# Antibody Fv design against barstar

The target is barstar, the RNase (barnase) inhibitor from Zymobacter palmae.

Target sequence: MSIAIIEGKAIEKEKDVYVQVASQIDFGVGYGYNYHAFLDRLGYDLERPIHIVWKDHAVSKDVLGRDFDRLVDLMEQIKRDDERFCPEGERFTFSLE

Starting Fv, numbered sequentially along each chain: VH: EVQLVESGGGLVQPGGSLRLSCAASGYTSVIKGIHWVRQAPGKGLEWIGGIFNYRLAPIFSPKFKGRFTISADTSKNTAYLQMNSLRAEDTAVYYCARRTAFGALAYWGQGTLVTVSS VL: DIQMTQSPSSLSASVGDRVTITCRASSSVNANFLHWYQQKPGKAPKLLIYSFDYLESGVPSRFSGSRSGTDFTLTISSLQPEDFATYYCQQSSDVTTFGQGTKVEIK

Structure prediction before any mutation:
């Protein structure tokens, strides 16, 4: 199981999310630390199971605004897609704390 | 940088078959999200289907289900579109593209022309 | 399936004009799944805007997207010579469908 913790109090810009997660889960060569690259890895490329914990997410929402909402919406979509196409125990999940 | 190169297009008779290839480079898992889109001369874009994720599950537009199959070979970093029972209306430029979040098609190949004619 | 109807089908405009293209969904669609493409003759389409209003990397700031209900709008604030092209919207919430395209021509 691959697990990453996003330290929400340390997020000052969207790229900080991409950097923190890639420091904890191997995203492979050629990772570009941007929205599309992050989502290619989590949504399509990486083997499951994967779990992301976003600690102090309310602090991140205040800083990132609408971009926070977009990232959460995306992770929710990945989770729903996995529920359709992947067996239990081989899914992407995440939690907001 | 992601690069996609289609090949395998050409002239084929009605009722014939053709396999298109989409060779990917830039990183090894790019083919896990390759989709096919076609465009008839002077017409709009039409989604055919693609590879959903790392499990290589195919998905299709209902229009193309049954005649076309989609597959990938991870060892060659290449996706394939197998087209069977071709008809004149299948004449088009065929593109492969990399699907990203929410189904946007962020990277496109140059296209390969398929002409179905007697 | 959600159908996307673009208007106008074509338009003529001059360099410097403000251009507006509309794409209407046949039923409610999550705006995150609405995208815009530019295609020049003989070239592959190019992603311009994803999730209705986010600019793809390298796209000039004169391009913008917006929505109102089931209507999505692509705006070019000051048309440039390189912007004469055909524009497509795409929705991809389940089955992917494209609008029929809008050709922007020199007046």
């Amino acid at each position: 199981m691959s697990i990453a913790i996003i330290e929400g109090k340390a997020i000052e810009k969207e790229k900080d999310v991409y950097v923190q997660v890639a420091s904890q889960i191997d995203f492979g060569v050629g990772y570009g630390y941007n929205y599309h690259a992050f989502l290619d890895r989590l949504g399509y490329d990486l083997e499951r199971p994967i779990h992301i914990v976003w600690k102090d997410h309310a602090v991140s929402k205040d800083v990132l605004g609408r971009d926070f909402d977009r990232l959460v919406d995306l992770m929710e979509q990945i989770k729903r897609d996995d529920e359709r196409f992947c067996p239990e125990g081989e899914r992407f999940t995440f939690s907001l704390e | 940088e992601v690069q996609l190169v289609e090949s395998g297009g050409g002239l084929v008779q009605p009722g014939g078959s053709l396999r298109l290839s989409c060779a990917a480079s830039g990183y090894t898992s790019v083919i896990k999200g390759i989709h096919w889109v076609r465009q008839a001369p002077g017409k709009g874009l039409e989604w055919i289907g693609g590879i959903f994720n790392y499990r290589l599950a195919p998905i299709f537009s209902p229009k193309f289900k049954g005649r076309f199959t989609i597959s990938a070979d991870t060892s060659k970093n290449t996706a394939y579109l197998q087209m069977n029972s071709l008809r004149a209306e299948d004449t088009a430029v065929y593109y492969c593209a990399r699907r990203t979040a929410f189904g946007a098609l962020a990277y496109w190949g140059q296209g390969t022309l398929v002409t179905v004619s007697s | 399936d959600i159908q996307m109807t673009q208007s106008p089908s074509s338009l003529s405009a001059s360099v410097g004009d403000r251009v507006t293209i509309t794409c209407r969904a046949s039923s409610s669609v999550n705006a995150n799944f609405l995208h815009w493409y530019q295609q020049k003759p003989g070239k592959a389409p190019k992603l311009l805007i994803y999730s209705f209003d986010y600019l793809e990397s390298g796209v000039p700031s004169r391009f913008s997207g917006s929505r109102s209900g089931t209507d999505f709008t692509l705006t070019i604030s000051s048309l440039q010579p390189e912007d004469f092209a055909t524009y497509y919207c795409q929705q991809s919430s389940d089955v992917t469908t494209f609008g029929q395209g809008t050709k922007v021509e020199i007046k």

All structures and binding outcomes here are computed predictions, not measurements.

## Mutant 1

Heavy-chain F52Y/F102W with light-chain Y50D/S51E ranks better than the start and becomes the parent sequence. Heavy-chain Y52 and W102 keep the earlier packing and add hydrogen bonds to target D82 and Y35, respectively. Light-chain D50 bonds to target H36 where the tyrosine bonded to R70, and light-chain E51 newly bonds to target Y35. Added polar contacts plausibly help, but the individual contributions are not separated.

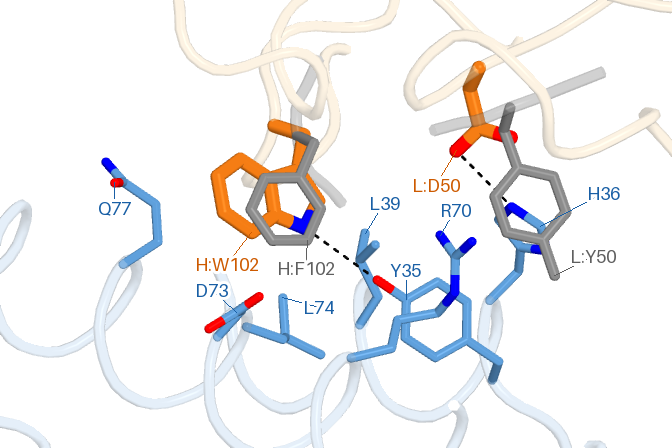
Heavy-chain F102W and light-chain Y50D, with old side chains gray, new ones orange and target residues, including Y35, H36 and R70, blue. Throughout, dashed lines are the polar contacts of just the one model drawn; the text counts only contacts that most of the models share.

## Mutant 2

Light-chain F52Y ranks level with the parent sequence and is not kept. The added hydroxyl bonds to target R66, but may gain little over bonding to water.

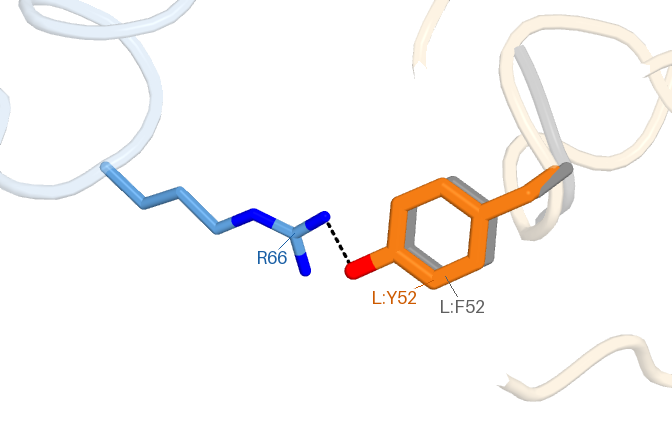
Light-chain F52Y beside target R66.

## Mutant 3

Heavy-chain Y54W/I59K is computed to be unfavorable and is dropped. Tryptophan loses the tyrosine's hydrogen bonds to target E90 and the backbone of Y44 and R48. Lysine gives up the isoleucine's contact with target F85 and brings positive charge near R84. Either lost bonding or repulsion could be responsible.

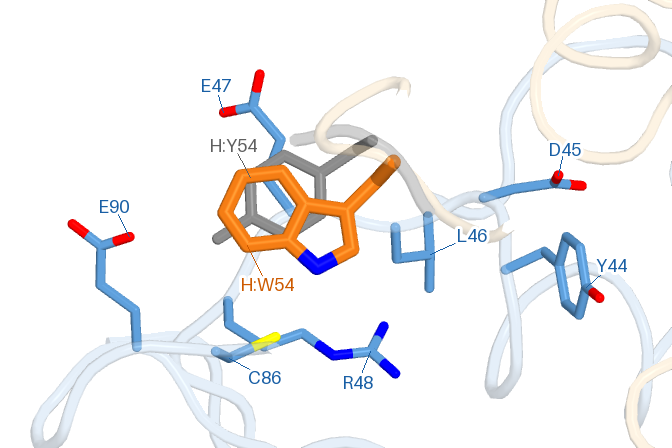
Heavy-chain Y54W near target Y44, R48 and E90.

## Mutant 4

Heavy-chain Y54L/R99Y with light-chain N32D/Y54W ranks far worse, so the parent sequence stands. The mutant cannot be placed reliably, leaving its contacts unknown. In the parent, heavy-chain Y54 and R99 both hydrogen-bond to target Y44, while light-chain Y54 lies against target Y35, H36 and R70. Disturbing both regions together may be too costly.

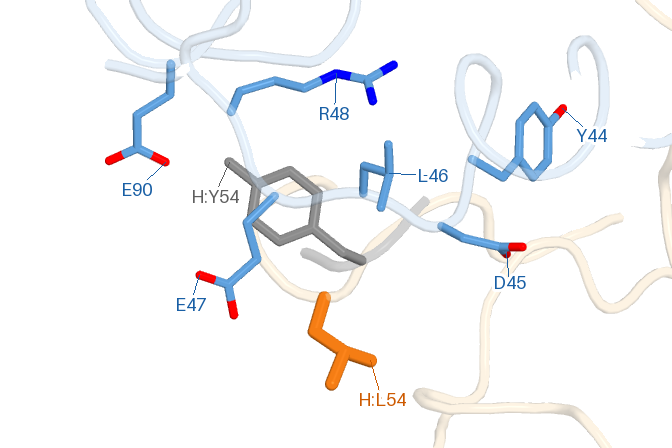
Heavy-chain Y54L overlaid on the parent pose, near target Y44, R48 and E90.

## Mutant 5

Heavy-chain Y54R/A101P is predicted to stabilize the complex and is carried forward. Arginine loses the tyrosine's bond to target E90 but forms a salt bridge with E47 and bonds to the L46 backbone, despite lying near positive R48. Proline extends the alanine's contacts with target L39 and I78 to Y44 and L74. Its compact, rigid ring may suit this hydrophobic patch, though either substitution could supply the gain.

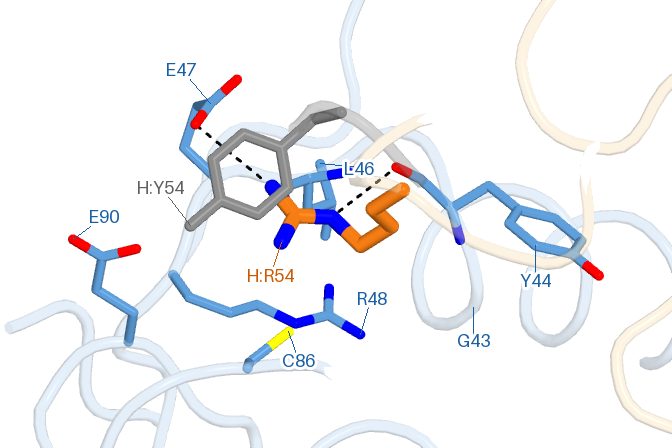
Heavy-chain Y54R near target L46, E47 and R48.

## Mutant 6

The light-chain reversion D50Y is far inferior by the score, and aspartate stays. Tyrosine again rests against target Y35 and H36 and bonds to R70, but the aspartate's hydrogen bond to H36 disappears. This lone substitution suggests that a small acid suits the framework position much better than a bulky ring, perhaps because target H36 and R70 are close.

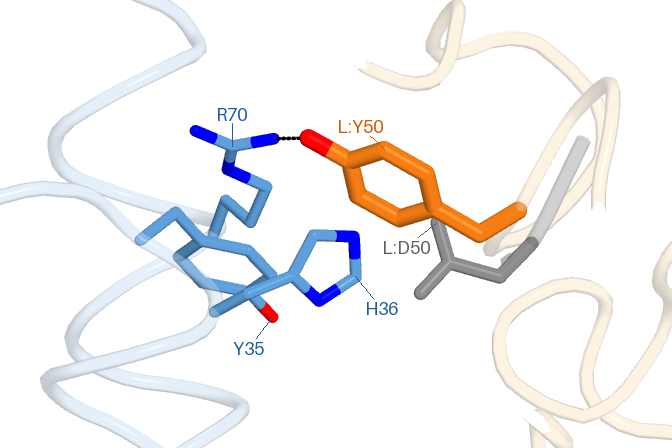
Light-chain D50Y with target Y35, H36 and R70.

## Mutant 7

Heavy-chain T100Y with light-chain F52Q is computed to be about neutral and is not adopted. The tyrosine adds packing against target H36 and D40 but loses a backbone hydrogen bond to Y44, changes that may cancel. Light-chain position 52 only grazes target R66 with either residue.

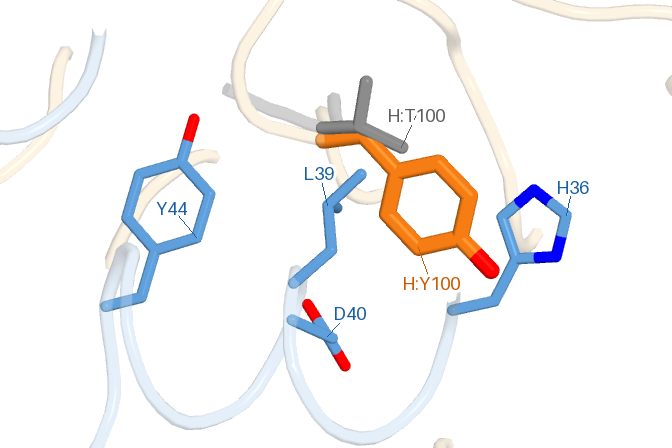
Heavy-chain T100Y among target H36, L39, D40 and Y44.

## Mutant 8

Heavy-chain S29T/R98S/P101K with light-chain E51V is predicted to destabilize the complex greatly and is discarded. No dependable structure emerges, so any explanation rests on the parent. Serine cannot keep the salt bridges from heavy-chain R98 to target D40 and D45, nor valine the one from light-chain E51 to target R70. Lysine would also bring charge into the hydrophobic patch.

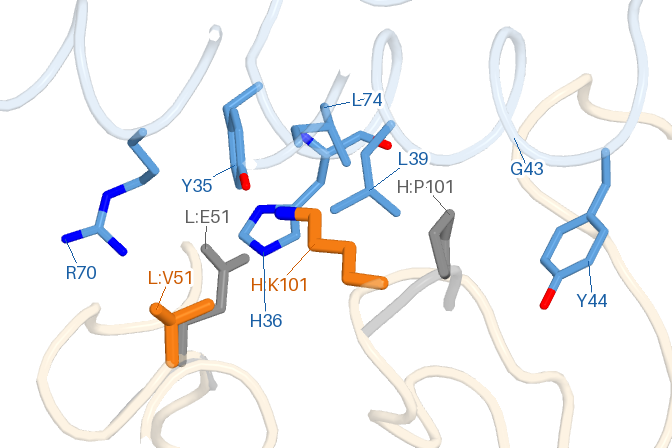
Heavy-chain P101K and light-chain E51V overlaid on the parent pose, near target Y35, L39, R70 and L74.

## Mutant 9

Heavy-chain N53H is superior by the score and joins the parent sequence. Histidine retains the asparagine's contact with target F85, adds one with D81 and hydrogen-bonds to D82. A ring that can both pack and donate a hydrogen bond seems well matched to this aromatic and acidic surface.

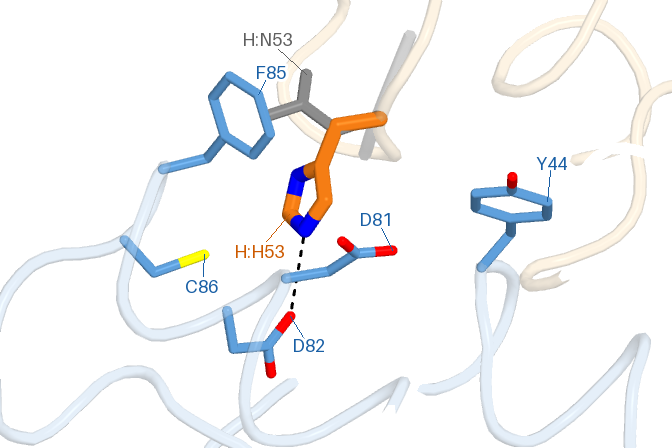
Heavy-chain N53H beside target D81, D82 and F85.

## Mutant 10

Heavy-chain W102L with light-chain D94E ranks better, and both substitutions are kept. Leucine still touches target D73 and Q77, although the tryptophan's contacts with Y35 and L74 are gone. Glutamate forms a salt bridge with target R84, where the shorter aspartate had no lasting contact. The extra reach may explain the gain, but it is not tested alone.

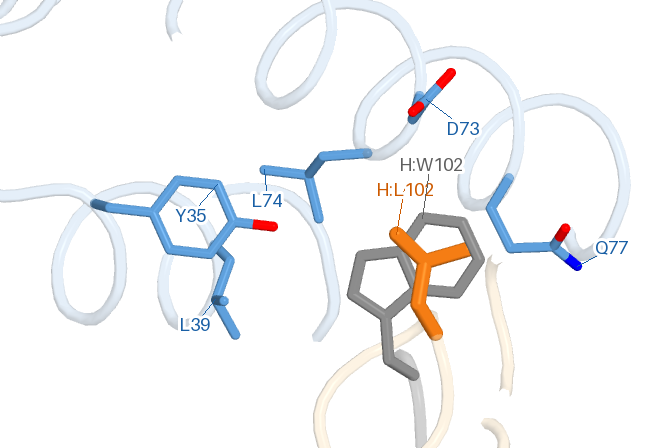
Heavy-chain W102L near target Y35, D73, L74 and Q77.

## Mutant 11

Heavy-chain Y107V with light-chain E56H is computed to be strongly unfavorable, leaving the parent sequence unchanged. Histidine touches target H36 but lacks the glutamate's hydrogen bond to it and salt bridge with R70. Valine loses only the tyrosine's faint contacts, so the missing acid is the likelier cause.

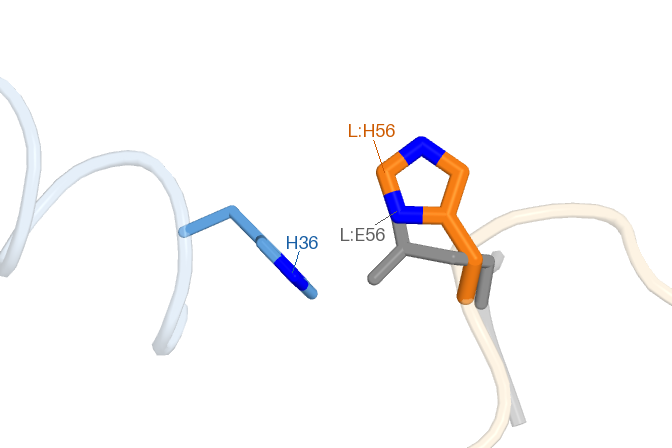
Light-chain E56H beside target H36, with the parent overlaid on the mutant pose.

## Mutant 12

Light-chain F33L/D53E ranks far worse and is set aside. Leucine still meets target Q77, and glutamate keeps the salt bridge with R66, so the local contacts do not explain the drop. Elsewhere, heavy-chain contacts with target D81, F85 and C86 are lost, possibly reflecting a shifted fit.

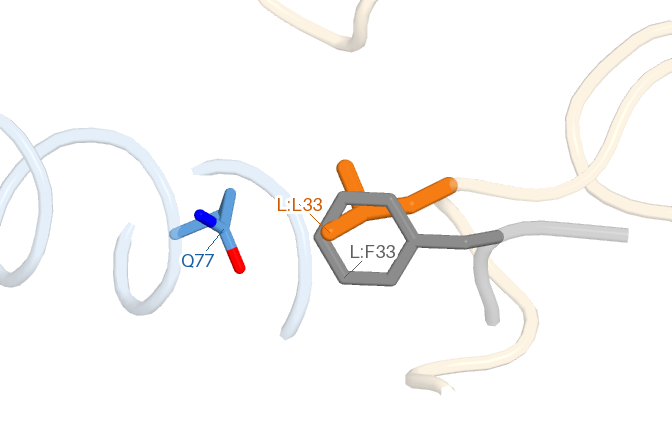
Light-chain F33L beside target Q77.

## Mutant 13

Heavy-chain G33V/Y52V/P101I with light-chain E51L is markedly inferior by the score and is not retained. Heavy-chain V33 and I101 gain packing against target Y44, but I101 lacks the proline's contacts with target L39 and L74. Heavy-chain V52 hardly reaches target F85, and its neighbor H53 loses its bond to target D82. Light-chain L51 removes an acid that now lies near target D73, yet any relief appears outweighed.

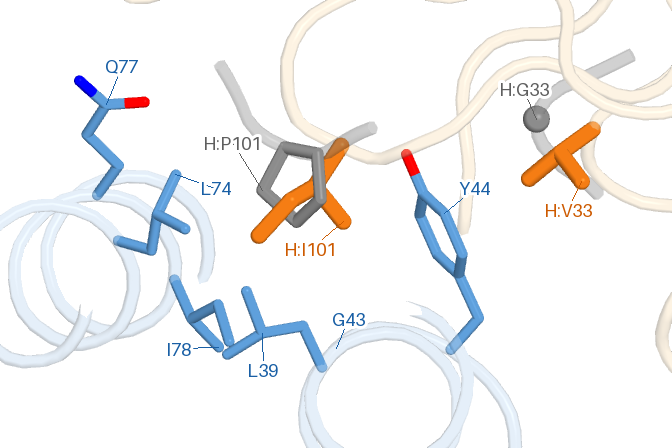
Heavy-chain G33V/P101I near target L39, Y44, L74 and I78.

## Mutant 14

Light-chain E51S/D53S is predicted to destabilize the complex, so both acids stay. Light-chain S51 avoids the like charge of target D73 and bonds through its backbone to R66, while light-chain S53 loses the salt bridge with that arginine. The new bond may be a poor replacement for the charge pair.

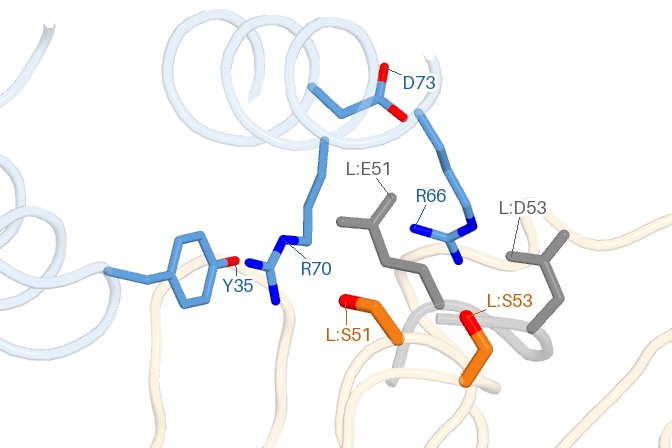
Light-chain E51S/D53S with target Y35, R66, R70 and D73.

## Mutant 15

Heavy-chain T28N/V30K/P101Y/Y107R is computed to be highly unfavorable and is dropped. Heavy-chain Y101 touches more of the target than proline and bonds to target D81, but neighboring heavy-chain R99 and T100 lose contacts with target Y44 and L39. The large ring may displace the loop. The other substitutions, at positions with little target contact, may also contribute.

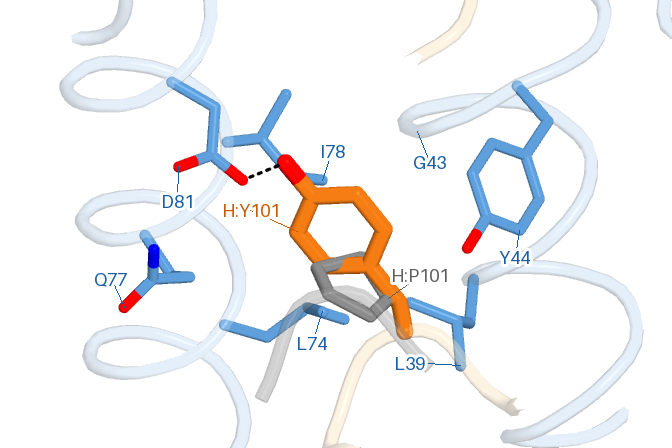
Heavy-chain P101Y among target L39, Y44, L74, I78 and D81.

## Mutant 16

Heavy-chain R55N ranks worse, and arginine is retained. Asparagine only brushes target F85, losing the contact with C86 and the salt bridge with E90. Heavy-chain R54 gains a salt bridge with target D82, apparently too little to compensate.

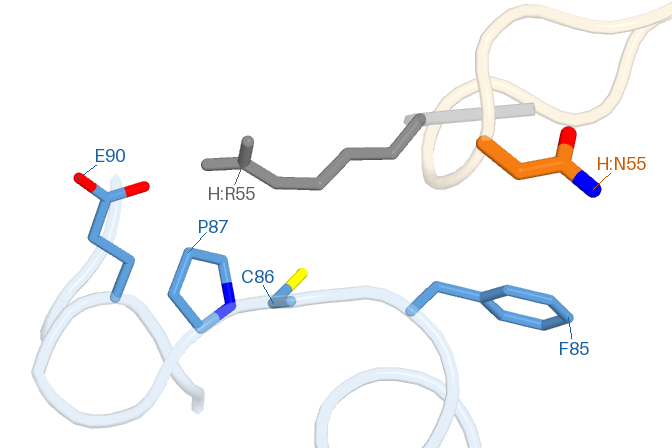
Heavy-chain R55N near target F85, C86 and E90.

## Final design and target preferences

Mutant 10 is the best overall and ranks far better than the start, with a confidently predicted interface. It carries heavy-chain F52Y/N53H/Y54R/A101P/F102L and light-chain Y50D/S51E/D94E.

Final sequence: VH: EVQLVESGGGLVQPGGSLRLSCAASGYTSVIKGIHWVRQAPGKGLEWIGGIYHRRLAPIFSPKFKGRFTISADTSKNTAYLQMNSLRAEDTAVYYCARRTPLGALAYWGQGTLVTVSS VL: DIQMTQSPSSLSASVGDRVTITCRASSSVNANFLHWYQQKPGKAPKLLIDEFDYLESGVPSRFSGSRSGTDFTLTISSLQPEDFATYYCQQSSEVTTFGQGTKVEIK

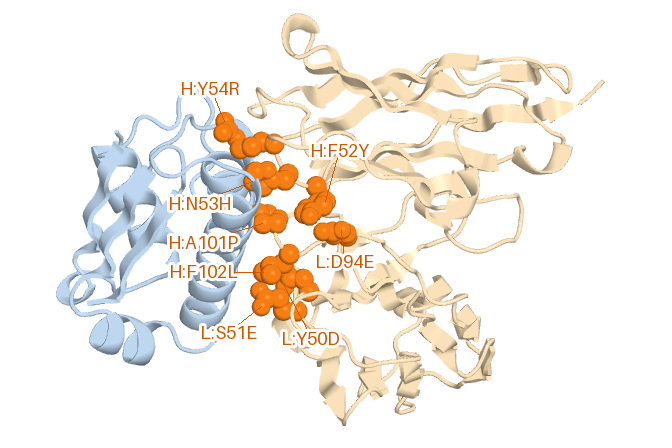
The final complex, with the target pale blue, the binder pale orange and side chains that differ from the start as orange spheres.

Single substitutions give the clearest guidance. The predictions favor aspartate at light-chain 50 near target H36 and R70, histidine at heavy-chain 53 against target D81, D82 and F85, and arginine at heavy-chain 55 opposite target E90.

Less directly, they favor an acidic light-chain surface, with D53, E56 and E94 facing target R66, R70 and R84, respectively. They also favor compact heavy-chain P101 against target L39, L74 and I78, heavy-chain R98 opposite target D40, an aromatic at heavy-chain 52 beside target F85, and heavy-chain R54 bonding to the target backbone at Y44 and L46.

Light-chain 52 tolerates the changes tried. The predictions disfavor removing the salt bridges, and every combination with a larger or charged residue at heavy-chain 101 fares much worse, even when that residue touches more of the target.